# Editing an antibody Fv against a Spirochaetota HTH araC/xylS-type domain-containing protein

Target, the HTH araC/xylS-type domain-containing protein: MIVTSPIPYLCLVRLKKACSLLIQTSFPVTQISQLCGFNDSNFFCKLFRRKYSESPLRYRRKMVKQQSLKT

Starting Fv, numbered sequentially along each chain: VH: QVQLVQSGAEVKKPGSSVKVSCKASGGSFSKPYVSWVRQAPGQGLEWMGGIVSGLGLTNYAQKFQGRVTITADESTSTAYMELSSLRSEDTAVYYCARESTEAIRQSDAGSATFVIWGQGTTVTVSS VL: QSALTQPASVSASPGQSITISCTGTSSDVGRYYGVSWYQQHPGKAPKLLIFDVSIRLSGVSHRFSGSKSGNTASLTISGLQAEDEADYYCASFAPSGTGVFGTGTKVTVL

All structures, and all gains, losses and neutral effects, were computed rather than measured.

## 1. Heavy-chain Y33T + S107Y

Swapped into the starting template, Y33T + S107Y impaired predicted binding. The edits removed an aromatic ring from CDR-H1 and added one to CDR-H3. Neither complex could be modelled reliably, so contacts offered no explanation.

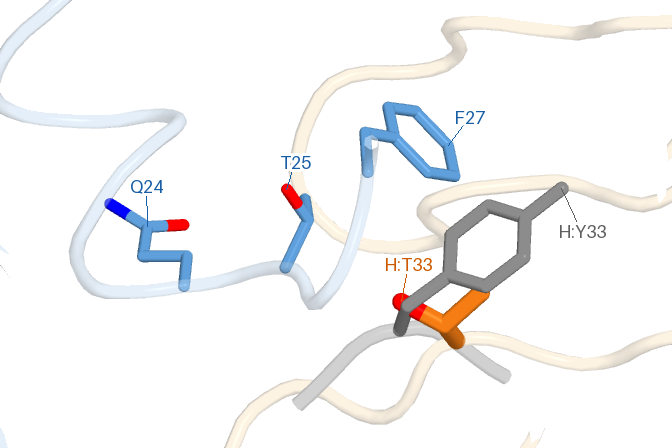
Heavy-chain Y33T with target Gln24, Thr25 and Phe27; in close-ups the old side chain is gray, the new one orange and target residues blue. Here and below, any dashes link polar atoms that lie close in one sampled model; the text follows the consensus of the predictions, so the two can differ.

## 2. Heavy-chain R105M

The R105M mutant's estimated affinity was close to the template's. CDR-H3 lost a positive charge but kept a long side chain. The Fv's placement remained uncertain, and the template stayed.

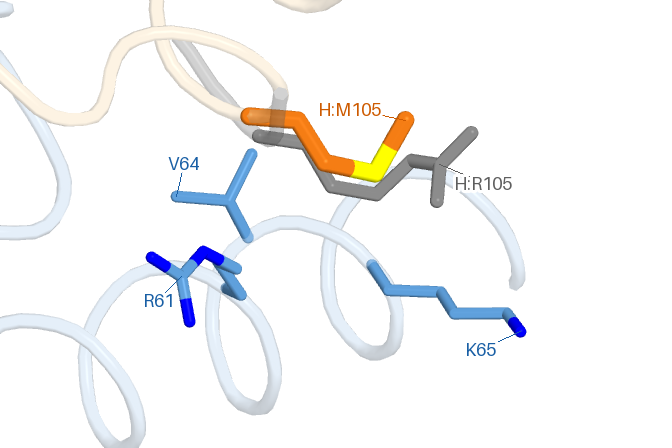
Heavy-chain R105M with target Arg61, Val64 and Lys65.

## 3. Light-chain S96G

S96G was examined next, and it enhanced predicted binding. The Fv now had a credible placement, with Gly96 in CDR-L3 grazing target Gln31. So faint a contact suggested that the benefit came from glycine's small size or backbone freedom. This mutant became the template.

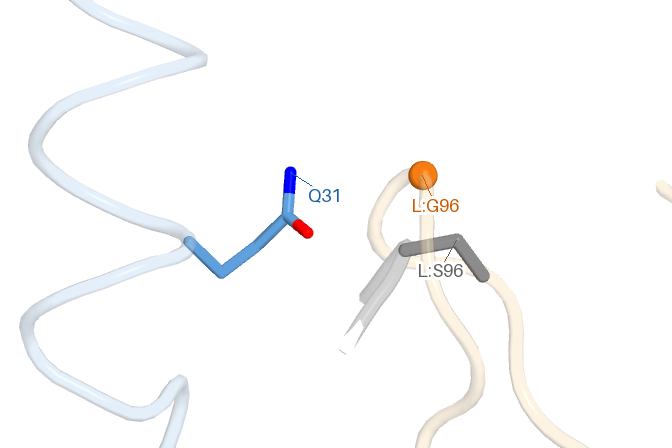
Light-chain S96G with target Gln31.

## 4. Heavy-chain T101P + light-chain F93W

T101P + F93W was a predicted gain for binding. In CDR-L3, Phe93 had rested against target Phe27. Tryptophan, larger and able to donate a hydrogen bond, kept that contact, reached Pro28 and bonded to Ser26. In CDR-H3, position 101 moved from target Val64 to Ser68, and heavy-chain Glu99 lost its packing against Thr25. The tryptophan was a plausible cause, though not isolated. Both edits were carried forward.

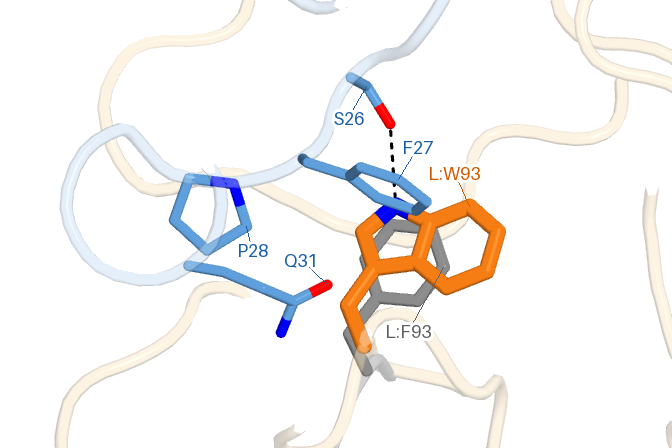
Light-chain F93W with target Ser26, Phe27, Pro28 and Gln31.

## 5. Light-chain G96N

Introduced into the template, G96N weakened predicted binding. Glycine had skimmed target Leu35; asparagine skimmed Gln31 too, and heavy-chain Lys31 gained contact with target Gln24. Since glycine had also beaten serine, this loop probably preferred no side chain here.

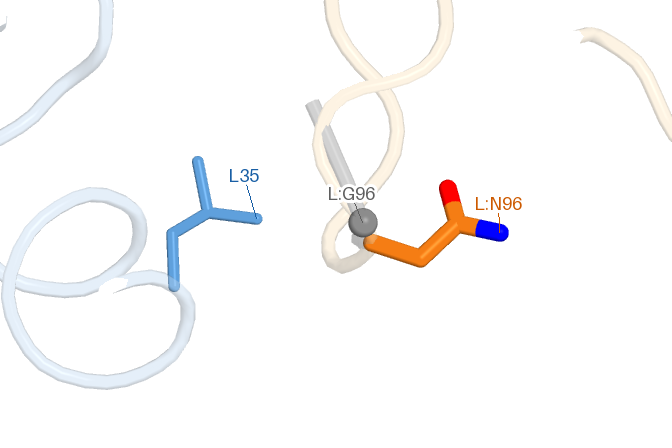
Light-chain G96N with target Leu35.

## 6. Light-chain Y33W + G97Y

The Y33W + G97Y mutant's affinity was estimated below the template's. In CDR-L1, Trp33 added target Gln31 to the existing Pro28 contact. In CDR-L3, Gly97's backbone bond to Gln31 gave way to a tyrosine that lay against Gln31, Gln34 and Leu35 and bonded to the target backbone. Heavy-chain Leu57 also reached Leu35. The richer contacts did not explain the loss, and neither edit could be singled out.

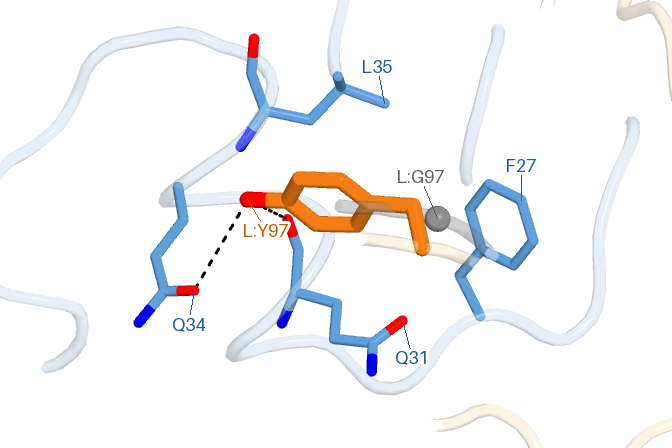
Light-chain G97Y with target Phe27, Gln31, Gln34 and Leu35.

## 7. Heavy-chain S111M

Here S111M was examined, and predicted binding fell sharply. This CDR-H3 position kept its backbone hydrogen bond to target Ser26, but light-chain Gly97 lost its bond to Gln31. Methionine may have been too bulky, disturbing the neighboring loops.

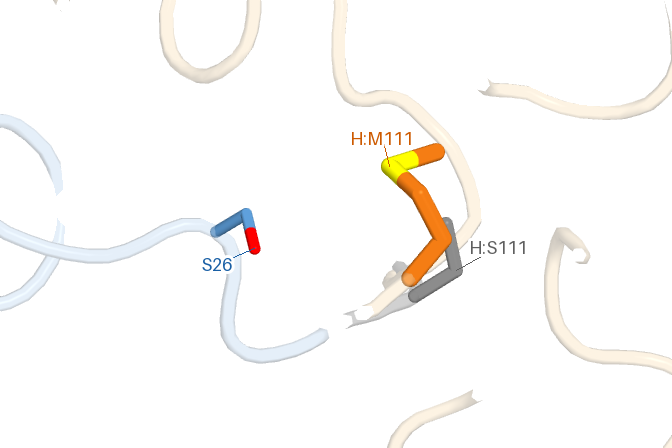
Heavy-chain S111M with target Ser26.

## 8. Heavy-chain P32R + light-chain T98S

P32R + T98S was a predicted loss for binding. In CDR-H1, Arg32 made a backbone hydrogen bond to target Gln24, which proline had only brushed. Light-chain position 98 had no lasting target contact either way. However, heavy-chain Val52 and Leu55 left target Gln24 and Leu21, and light-chain Gly97 lost its Gln31 bond. Those losses may have outweighed the new bond.

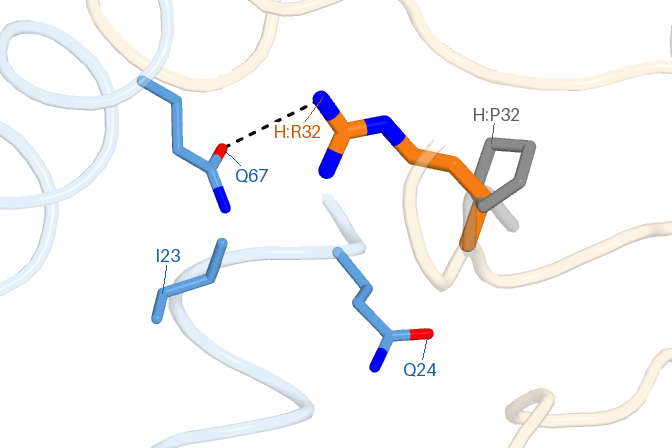
Heavy-chain P32R with target Ile23, Gln24 and Gln67.

## 9. Heavy-chain S107T

Placed in the template, S107T boosted predicted binding. This CDR-H3 position traded a backbone hydrogen bond to target Arg60 for packing against Ser26. Threonine's extra methyl group may have helped fill the space beside that target loop. The edit was kept.

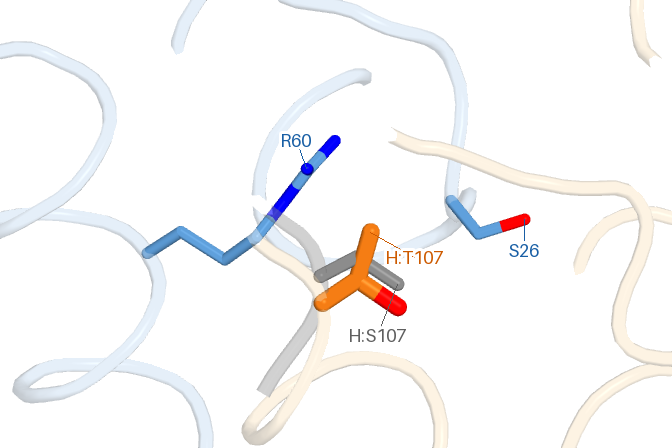
Heavy-chain S107T with target Ser26 and Arg60.

## 10. Heavy-chain T107Q + light-chain G97A

The T107Q + G97A mutant's estimated affinity exceeded the template's. Gln107 stayed against target Ser26. Where Gly97 had made only glancing contacts, alanine settled against target Phe27 and Leu35, a suitable hydrophobic setting for a methyl group, and made a backbone hydrogen bond to Gln31. Heavy-chain Ser111 gained a backbone-to-backbone bond with Ser26, while heavy-chain Asp108 lost its salt bridge to Arg61. Credit could not be divided, and both edits entered the template.

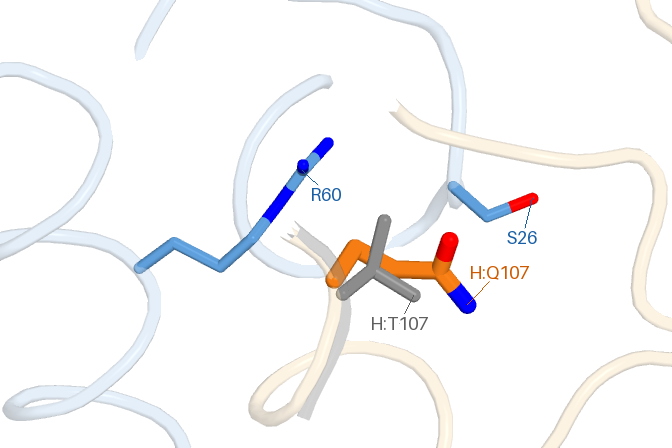
Heavy-chain T107Q with target Ser26 and Arg60.

## 11. Heavy-chain D108P + light-chain P95S

D108P + P95S came next, and it diminished predicted binding. In CDR-H3, position 108 still grazed target Leu57 but no longer Arg61; in CDR-L3, position 95 still grazed Gln31. Heavy-chain Gln107 lost its packing against target Ser26, and Ser111 its backbone-to-backbone bond there. Adding or removing a proline may have reshaped these loops.

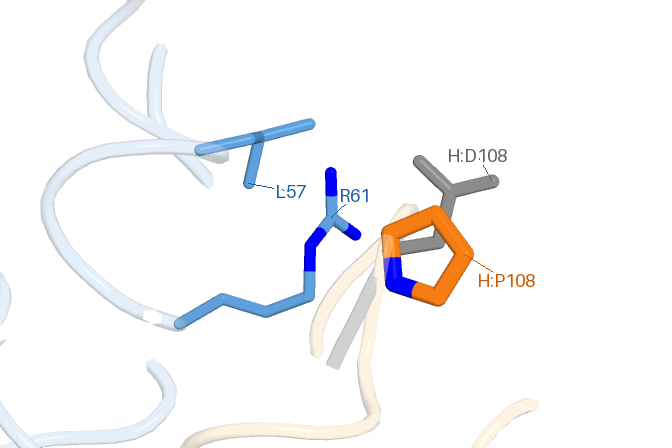
Heavy-chain D108P with target Leu57 and Arg61.

## 12. Light-chain A97T

A97T was predicted to be binding-neutral. Threonine preserved alanine's contacts with target Phe27 and Leu35 and the backbone bond to Gln31, and added packing against Gln31. The site apparently tolerated a slightly larger side chain without rewarding it, so alanine stayed.

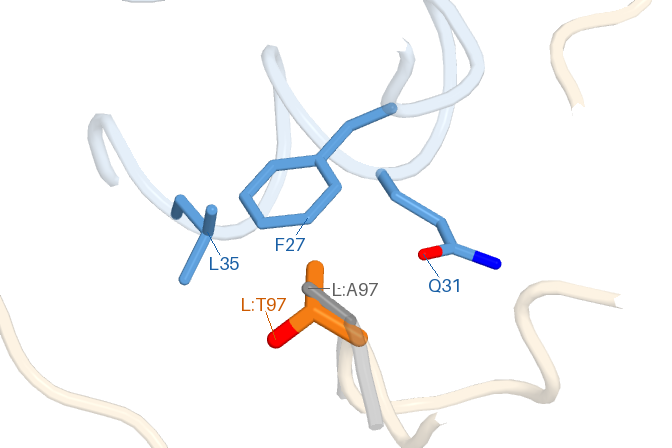
Light-chain A97T with target Phe27, Gln31 and Leu35.

## 13. Light-chain Y33T

Swapped into the template, Y33T left predicted binding essentially unaltered. Tyrosine had lain against target Pro28 and Gln31, which threonine scarcely reached. The ring therefore seemed to contribute little, although it remained in the template.

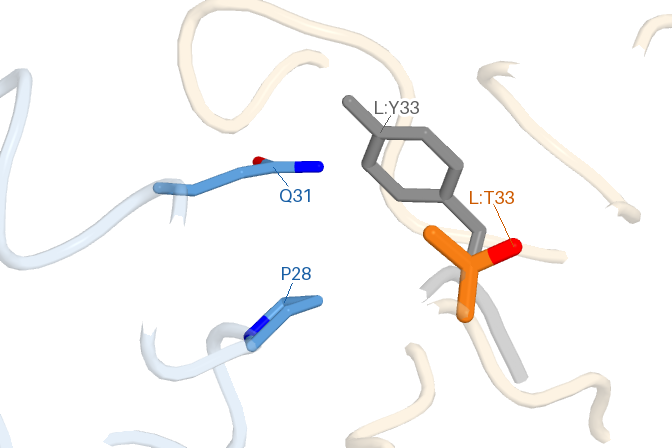
Light-chain Y33T with target Pro28 and Gln31.

## 14. Heavy-chain D108S

The D108S mutant's affinity was estimated to be near the template's, and the edit was not kept. Serine retained a faint contact with target Leu57 and lost the one with Arg61. The negative charge looked dispensable, so its removal was unlikely to explain mutant 11.

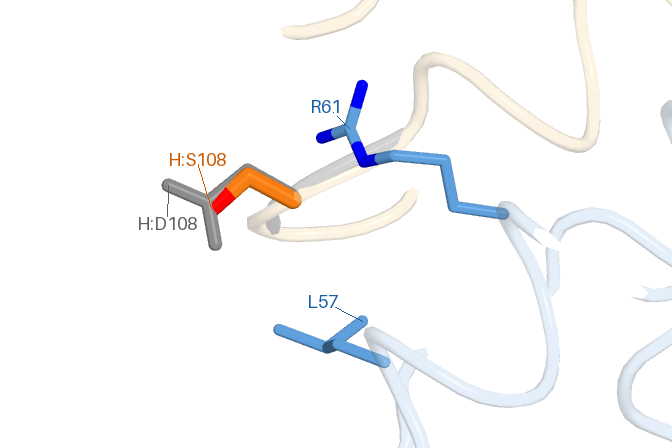
Heavy-chain D108S with target Leu57 and Arg61.

## 15. Heavy-chain S111H

Here S111H was examined, and predicted binding was greatly diminished. The backbone hydrogen bonds to target Ser26 persisted, and heavy-chain Asp108 even regained its salt bridge to Arg61, so contacts did not account for the drop. Together with methionine, histidine suggested that position 111 had little room for a large side chain.

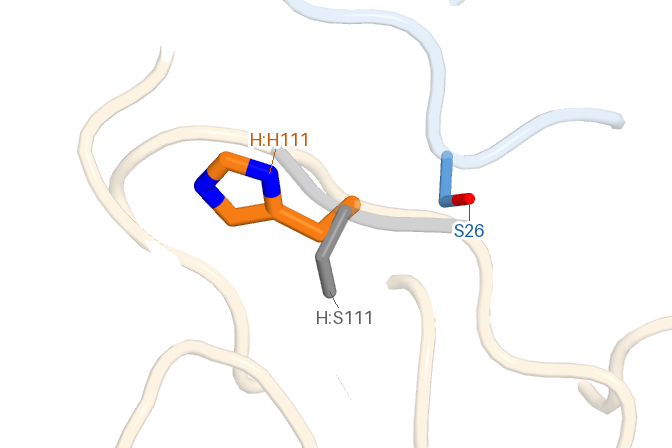
Heavy-chain S111H with target Ser26.

## 16. Heavy-chain K31N + light-chain P95T

K31N + P95T was a predicted loss for binding. Before and after, position 31 in CDR-H1 only brushed target Gln24, and position 95 only brushed target Gln31. However, light-chain Ala94 lost its backbone bond to that Gln31. Pro95 may have held CDR-L3 in shape, but it was never replaced alone.

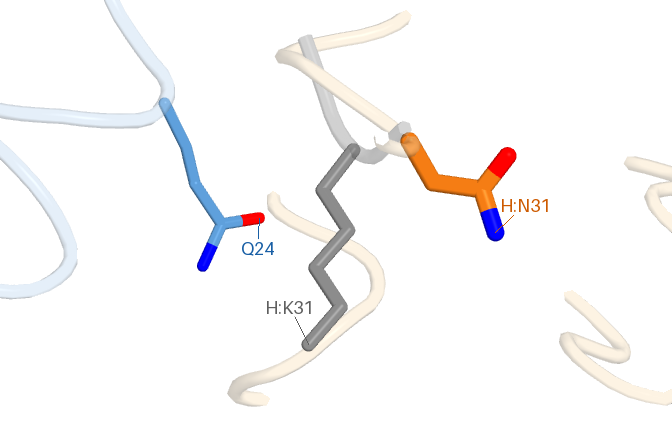
Heavy-chain K31N with target Gln24.

## 17. Heavy-chain E99R

Introduced into the template, E99R severely impaired predicted binding. Glu99 in CDR-H3 had hydrogen-bonded to both the backbone and side chain of target Ser26. Arginine instead bonded to the backbone of Ile23 and Thr25. Heavy-chain Ile104 left target Gln24 and Thr25, and heavy-chain Arg105 left Val64. New contacts, from heavy-chain Gln106 to Arg61 and from heavy-chain Thr113 and light-chain Trp93 to Ser26, did not compensate. Replacing an acceptor with a longer, positive donor probably rearranged the loop.

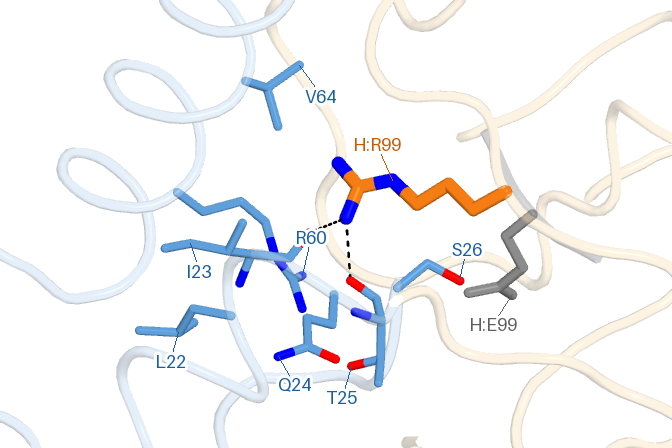
Heavy-chain E99R with target Ile23, Gln24, Thr25, Ser26 and Val64.

## 18. Heavy-chain L57W

The L57W mutant's estimated affinity roughly matched the template's. In CDR-H2, tryptophan kept leucine's contact with target Leu21 and extended to Phe27 and Leu35, but heavy-chain Leu55 lost hold of Leu21. Gain and loss may have cancelled, and leucine stayed.

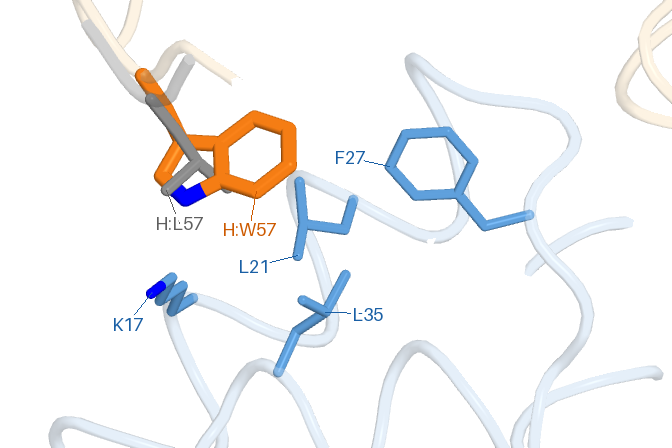
Heavy-chain L57W with target Leu21, Phe27 and Leu35.

## The final design

Mutant 10 was the best overall, with a confidently modelled interface and far better predicted binding than the start. It carried heavy-chain T101P + S107Q and light-chain F93W + S96G + G97A.

Final sequence: VH: QVQLVQSGAEVKKPGSSVKVSCKASGGSFSKPYVSWVRQAPGQGLEWMGGIVSGLGLTNYAQKFQGRVTITADESTSTAYMELSSLRSEDTAVYYCARESPEAIRQQDAGSATFVIWGQGTTVTVSS VL: QSALTQPASVSASPGQSITISCTGTSSDVGRYYGVSWYQQHPGKAPKLLIFDVSIRLSGVSHRFSGSKSGNTASLTISGLQAEDEADYYCASWAPGATGVFGTGTKVTVL

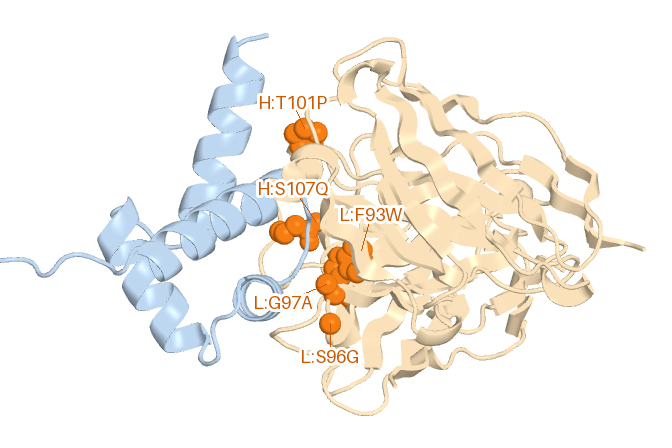
The final complex, with the target pale blue, the binder pale orange and side chains that differ from the start as orange spheres.

## What this target wants

The predictions favored a binder centered on the target loop from Thr25 to Pro28. Target Ser26 was held by an acceptor at heavy-chain Glu99, the backbone of a small Ser111 and packing from Gln107, where threonine had also beaten serine. Light-chain Trp93 bonded to Ser26 while covering Phe27 and Pro28. CDR-L3 did best with glycine at 96 and alanine or threonine at 97, facing target Phe27 and Leu35, with backbone bonds to Gln31.

Around this center, heavy-chain Tyr33 and Ile104 lay against target Thr25, the hydrophobic Val52, Leu55 and Leu57 covered target Leu21, and Arg105 rested against target Arg61 and Val64. Heavy-chain 57 and 108 and light-chain 33 each tolerated a substitution.

The predictions most strongly disfavored bulk at heavy-chain 111 and arginine at heavy-chain 99. They also disfavored serine or asparagine at light-chain 96 and, less certainly, replacing heavy-chain Pro32 or light-chain Pro95. Extra contacts alone did not reliably improve predicted binding, especially when existing ones were displaced.